# Changing a nanobody against a bacterial regulator of autolytic activity

The target is a bacterial regulator of autolytic activity: MKTQTRREIGTQLSFALYGAASRMNRLHKPFLAPLGLTFPQYLVMLELFNETPRTVGDLGGKLGMDTGTITPVLKRLEAAGRVRRTRDRTDERRVLITLTDEGRALQDALWRITDNIKSACRLSDAKLEELRDTLNDFAHPADR

The starting nanobody, numbered sequentially along its chain: EVQLVESGGGLVQAGGSLRLSCVASGILFDDTIMAWYRQPPGNERDWVATIYRKHQRYADSVKGRFTVSRDNAKNTLYLQMNSLEPEDTATYYCWDFNRNIWGQGTLVTVSS

None of these binders has been made or assayed, so every structure and binding effect here is a prediction.

## Round 1: T50E

The T50E variant's predicted grip on the target is looser than before. The binder's Thr50, in CDR2, rests against target Pro34 and hydrogen-bonds to its backbone. With glutamate there, no reliable binding pose emerges. A longer, charged side chain probably fits poorly against the proline, and it cannot donate a hydrogen bond to a carbonyl. The starting design remains the incumbent.

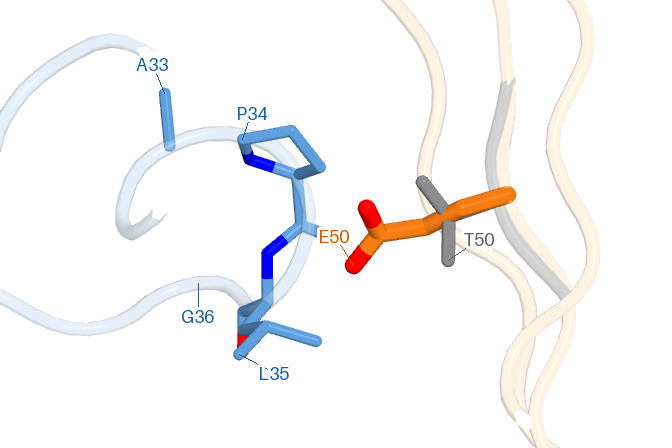
T50E laid onto the earlier pose beside target Ala33, Pro34, Leu35 and Gly36, with the old side chain gray, the new one orange and target residues blue. Here and below, any dashes link polar atoms that lie close in one sampled model; the text follows the consensus of the predictions, so the two can differ.

## Round 2: Y52K

With Y52K, the binder is a weaker predicted hit than the incumbent. Its Tyr52, also in CDR2, lies against target Ala105 and Leu106 and hydrogen-bonds to the backbone of Glu102. The lysine variant cannot be placed with confidence. This stretch of helix likely suits a broad ring better than a flexible chain with a charged tip, and tyrosine stays.

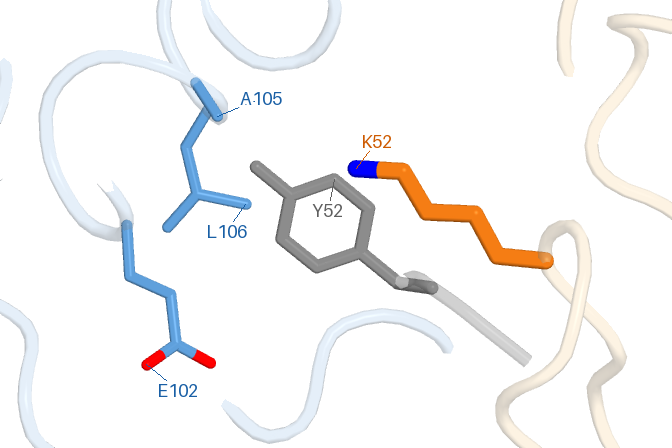
Y52K beside target Glu102, Ala105 and Leu106.

## Round 3: F97E

F97E is worth a look because it is predicted to impair binding. The binder's Phe97, in CDR3, covers a nonpolar patch formed by target Phe31, Leu35, Ala109 and Ile113. The variant has no dependable pose, presumably because a carboxylate would shed water there and find no polar partner in return. The change is dropped.

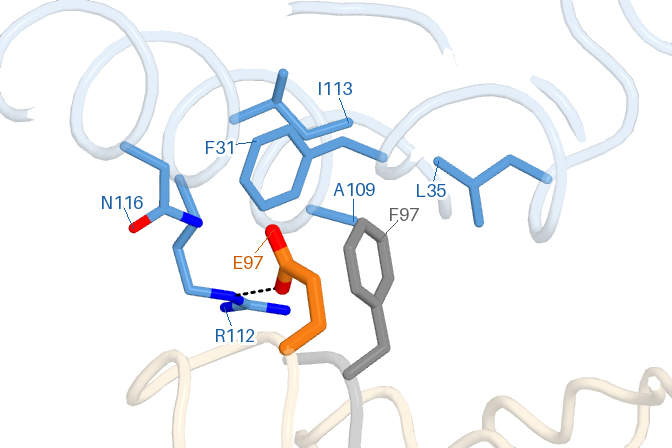
F97E among target Phe31, Leu35, Ala109, Arg112, Ile113 and Asn116.

## Round 4: R57A

R57A loosens the modelled grip. The binder's Arg57, in CDR2, hydrogen-bonds to the backbone of target Ala33 and Pro34 while lying along Leu35 and Gly36. A target helix ends here, and such ends typically expose carbonyls that suit a guanidinium group. Alanine has neither the reach nor the side-chain donors, which may be why its pose is uncertain. Arginine is kept.

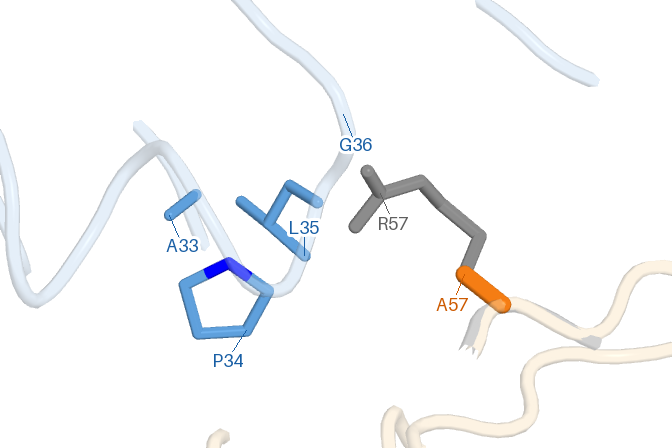
R57A superposed on the earlier pose, with target Ala33 through Gly36.

## Round 5: R57S

The binder carrying R57S is computed to be a weaker hit than the incumbent. Again no trustworthy pose replaces the arginine's contacts. Serine can donate a hydrogen bond, but it is probably too short to reach the backbone of target Ala33 and Pro34, so polarity alone seems insufficient. The incumbent stands.

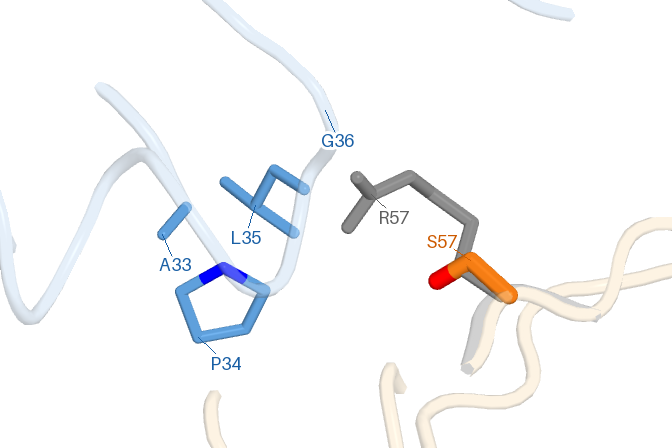
R57S laid onto the earlier pose, next to target Ala33 through Gly36.

## Round 6: F97L

F97L merits attention because it improves predicted binding. Where the binder's phenylalanine touches target Phe31, Leu35, Ala109 and Ile113, leucine touches Phe31 and Pro34. Binder Arg53 also loses its hydrogen bond to the backbone of target Asp101. Leucine keeps the position nonpolar, but these contacts do not explain the gain. The variant becomes the incumbent.

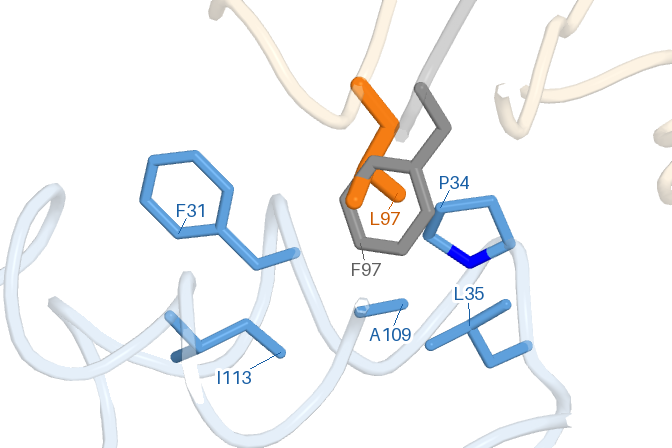
F97L with target Phe31, Pro34, Leu35, Ala109 and Ile113.

## Round 7: R53E and R57D

With R53E and R57D together, the expected grip is far looser. In the incumbent, Arg53 leans on target Ala105, while Arg57 touches target Leu35 and bonds to the Ala33 and Pro34 backbone. The doubly acidic variant finds no convincing pose. Aspartate cannot donate those bonds, which fits the earlier losses at position 57, although the two changes cannot be separated. Both are discarded.

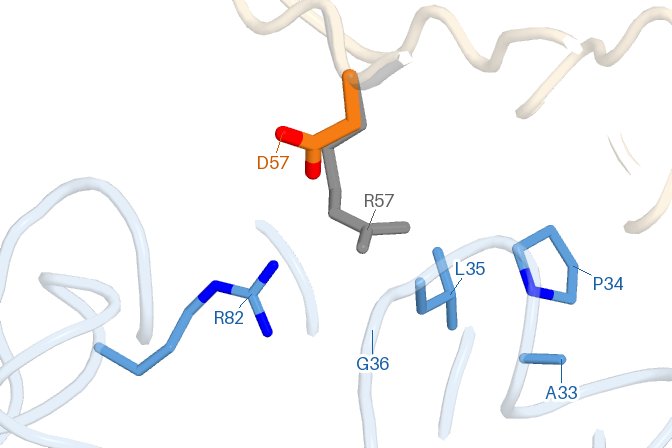
R57D placed on the earlier pose, with target Ala33 through Gly36 and Arg82.

## Round 8: Q56L

Q56L gives a predicted hit comparable to the incumbent. Neither glutamine nor leucine at this CDR2 position makes lasting contact with the target, which probably explains the tolerance right beside the binder's sensitive Arg57. Glutamine is retained.

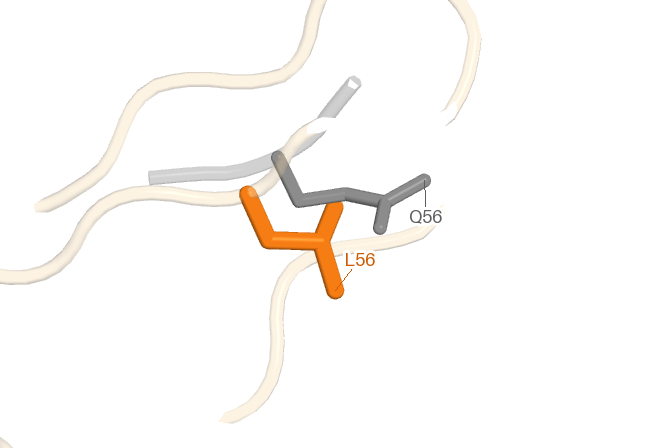
Q56L on the binder, with no target residue near enough to draw.

## Round 9: D31G and I33R

The pairing of D31G and I33R is instructive because it severely impairs predicted binding. In the binder's CDR1, Asp31 has no persistent target contact, whereas Ile33 sits against target Leu35 and Ala109. The variant's pose is unresolved. A large charged group on that nonpolar surface is a plausible cause, though glycine could also loosen the loop. Neither change is kept.

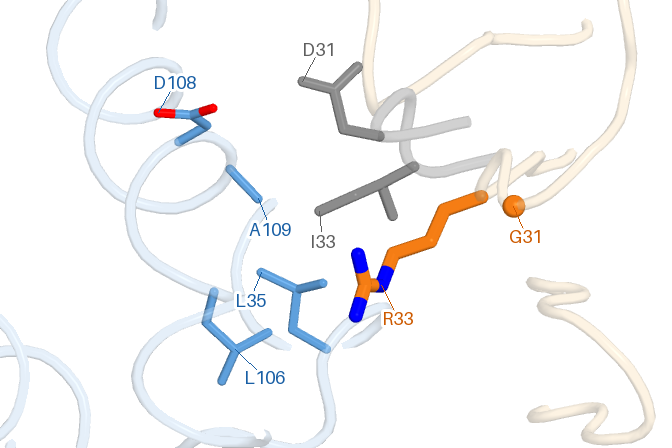
I33R and D31G near target Leu35, Leu106, Asp108 and Ala109.

## Round 10: K54S

The K54S variant's modelled grip is no tighter or looser than before. The binder's Lys54, in CDR2, has no steady partner on the target, and serine gains none. The lysine's length and charge appear dispensable, but the incumbent is unchanged.

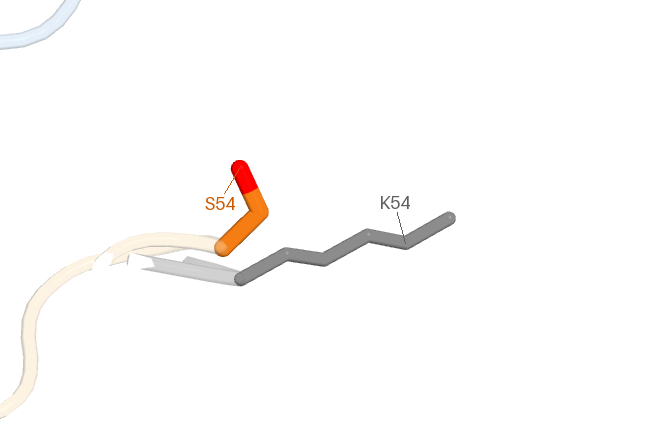
K54S on the binder, with no target residue within drawing range.

## Round 11: I33V and N98F

With I33V and N98F, the binder is a stronger predicted hit than the incumbent. Its Val33 keeps the contact with target Leu35 but gives up Ala109. In CDR3, where binder Asn98 touches only target Arg112, Phe98 spreads across Asp108, Ala109 and Arg112, plausibly covering more of that helix face.

CDR2 adjusts as well. Binder Tyr52 gains contact with target Ala109 and a hydrogen bond to the Ala105 backbone, and binder Arg53 trades its packing against Ala105 for a bond to the same backbone. Neither change can be credited alone here, and both enter the incumbent.

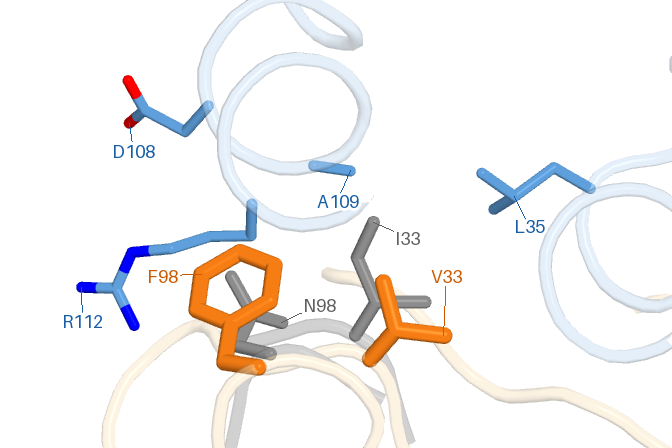
N98F and I33V with target Leu35, Asp108, Ala109 and Arg112.

## Round 12: T32R and R99D

T32R with R99D deserves a look because the pair improves computed binding. Neither Thr32 nor Arg99 of the binder holds a steady target contact. The new Asp99 forms a salt bridge with target Arg112, while the new Arg32 brings a potentially repulsive positive charge near that same residue.

Elsewhere, binder Val33 reaches target Ala109, and binder Tyr52 exchanges its bond to the target's Ala105 backbone for hydrogen bonds to Arg82 and Glu102. Binder Tyr37 loses its contact with target Pro34 and its bond to the Pro30 backbone. Reversing the charge near Arg112 is an appealing explanation, but this round does not isolate it. Both changes carry forward.

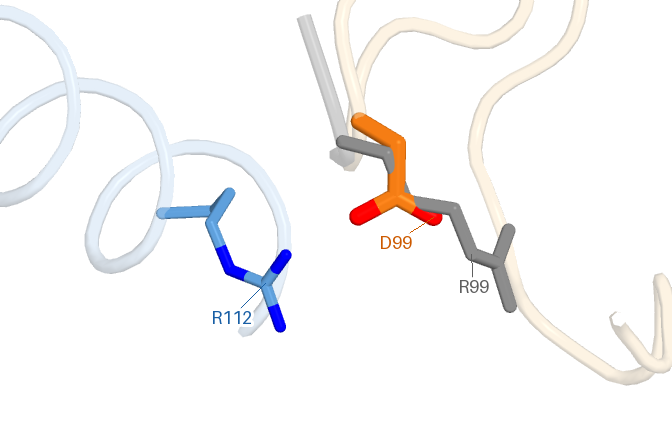
R99D beside target Arg112.

## Round 13: D99Y

D99Y leaves the predicted grip about where it is. The binder's salt bridge to target Arg112 disappears, and tyrosine makes no stable contact in its place. The bridge therefore seems unnecessary, and the previous gain may owe more to removing Arg99, adding Arg32 or the accompanying rearrangement. The incumbent keeps Asp99.

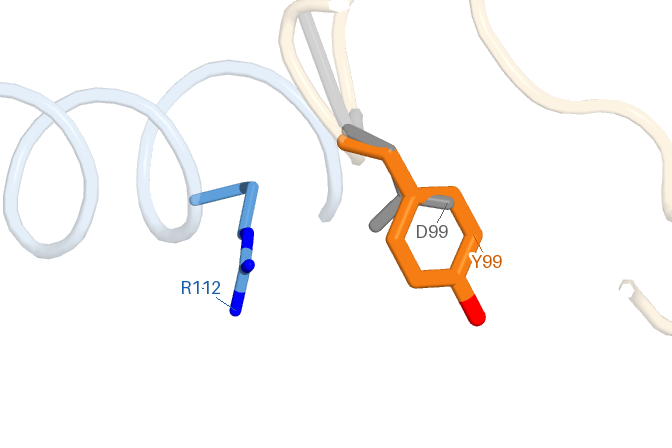
D99Y next to target Arg112.

## Round 14: L97T

The binder with L97T is a far weaker hit in the predictions. In the current incumbent, Leu97 contacts target Phe31, Leu35, Ala109 and Ile113. Threonine loses that packing and makes only a hydrogen bond from its backbone to target Asn116. Binder Trp95 shifts from target Pro34 to Pro30, and binder Tyr52 stops resting against target Glu102. A small polar residue apparently leaves the nonpolar patch unfilled, so leucine stays.

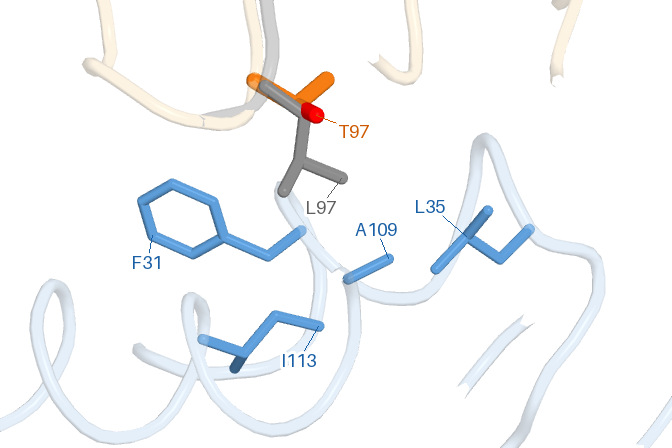
L97T among target Phe31, Leu35, Ala109 and Ile113.

## Round 15: V33I

V33I is worth examining because it sharply impairs predicted binding. Both side chains touch target Leu35 and Ala109, so the direct contacts do not explain the drop. Binder Tyr37 regains target Pro30 and Pro34, while target Glu102 loses its packing and hydrogen bond with binder Tyr52 and bonds to binder His55. Binder Arg57 is also no longer close to target Arg82.

The extra carbon may shift how the nanobody seats. This reversal shows that valine is favored in the present background and suggests that it contributes in round 11. Val33 is retained.

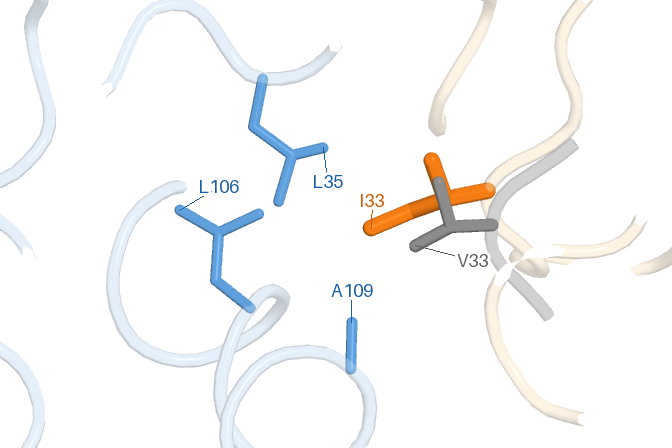
V33I with target Leu35, Leu106 and Ala109.

## Round 16: L97F

The L97F variant's expected grip is about the same as the incumbent's. Phenylalanine covers the same target patch as leucine and adds Arg112, but binder Val33 loses target Ala109 and binder Thr50 no longer presses against target Pro34. These shifts may offset each other. Leucine's advantage in round 6 seems to depend on the surrounding sequence, though it remains in the incumbent.

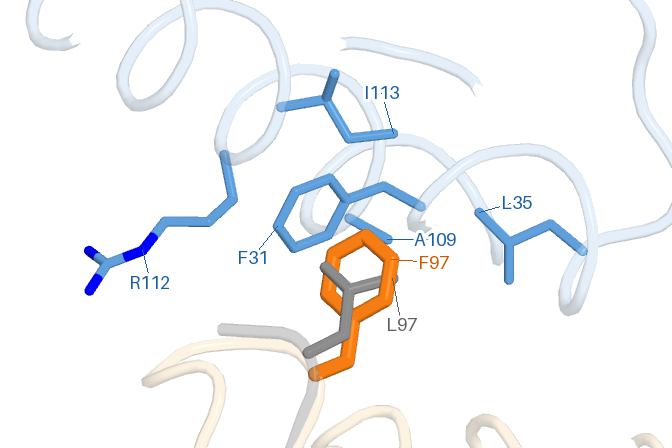
L97F among target Phe31, Leu35, Ala109, Arg112 and Ile113.

## Round 17: Y52D and R57K

Y52D and R57K make the binder a much weaker modelled hit. Its Tyr52 lies against target Leu35, Glu102, Ala105 and Leu106 and hydrogen-bonds to Arg82 and Glu102, whereas aspartate merely grazes Leu106. Binder Lys57 still touches target Leu35 and sits near the like charge of Arg82, but lacks the bonds to the Ala33 and Pro34 backbone. Binder Tyr37 picks up target Pro34. Either change could drive the loss, and neither is adopted.

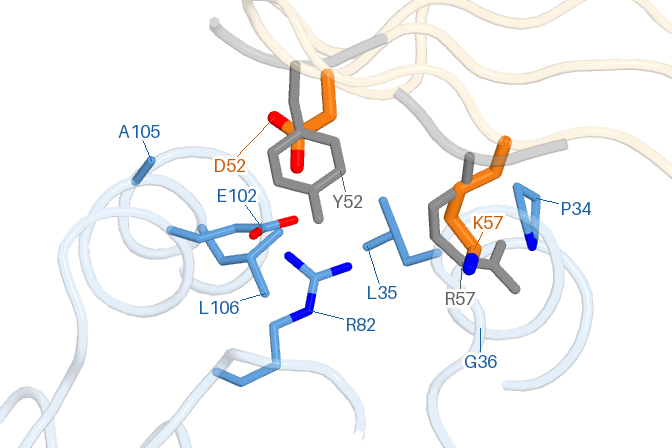
R57K and Y52D with target Pro34, Leu35, Gly36, Arg82, Glu102, Ala105 and Leu106.

## Round 18: K54R and L97R

K54R with L97R is of interest because it greatly impairs predicted binding. The binder's Lys54 has no regular target partner, its Leu97 occupies the nonpolar patch, and the variant yields no reliable pose. Since position 54 tolerates serine while position 97 fares poorly with glutamate and threonine, Arg97 is the likelier cause. The incumbent holds.

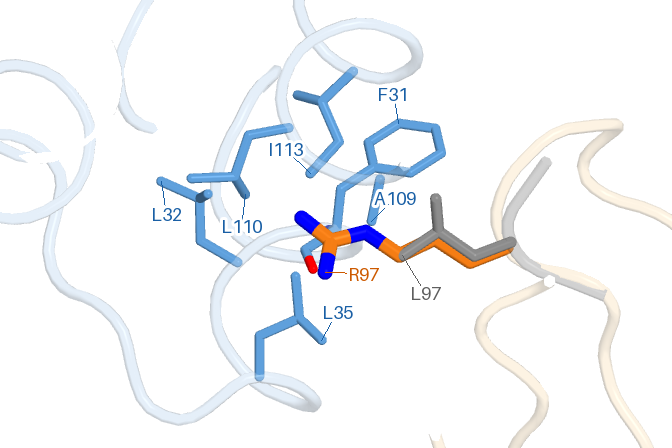
L97R laid onto the earlier pose among target Phe31, Leu32, Leu35, Ala109, Leu110 and Ile113.

## The final design and what the target favors

The best design comes from round 12 and carries T32R, I33V, F97L, N98F and R99D. It is predicted to bind far better than the start, with moderate confidence in the modelled interface.

Its sequence is: EVQLVESGGGLVQAGGSLRLSCVASGILFDDRVMAWYRQPPGNERDWVATIYRKHQRYADSVKGRFTVSRDNAKNTLYLQMNSLEPEDTATYYCWDLFDNIWGQGTLVTVSS

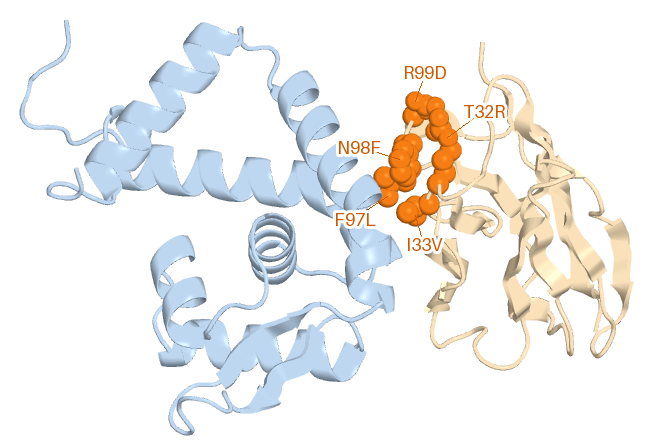
The final complex, with the target pale blue, the binder pale orange and side chains that differ from the start as orange spheres.

The predictions favor a binder that covers the target's Phe31, Leu35, Ala109 and Ile113 with well-fitted nonpolar side chains. That means leucine or phenylalanine at binder position 97 and, in the final background, valine rather than isoleucine at 33. Binder Trp47 and Trp95 flank target Pro34, and binder Phe98 extends the coverage toward target Arg112, although its own contribution is never isolated.

In the binder's CDR2, they favor threonine at 50 and arginine at 57 for bonding to the target backbone around Pro34, and tyrosine at 52 for combined packing and hydrogen bonding. Binder positions 54, 56 and 99 tolerate the single changes tried, even at the cost of a salt bridge. What the predictions discourage is a charged or small polar residue at 97, extra bulk at 33, an acid at 50, loss of the ring at 52, and any replacement at 57 that gives up the arginine's bonds to the target backbone.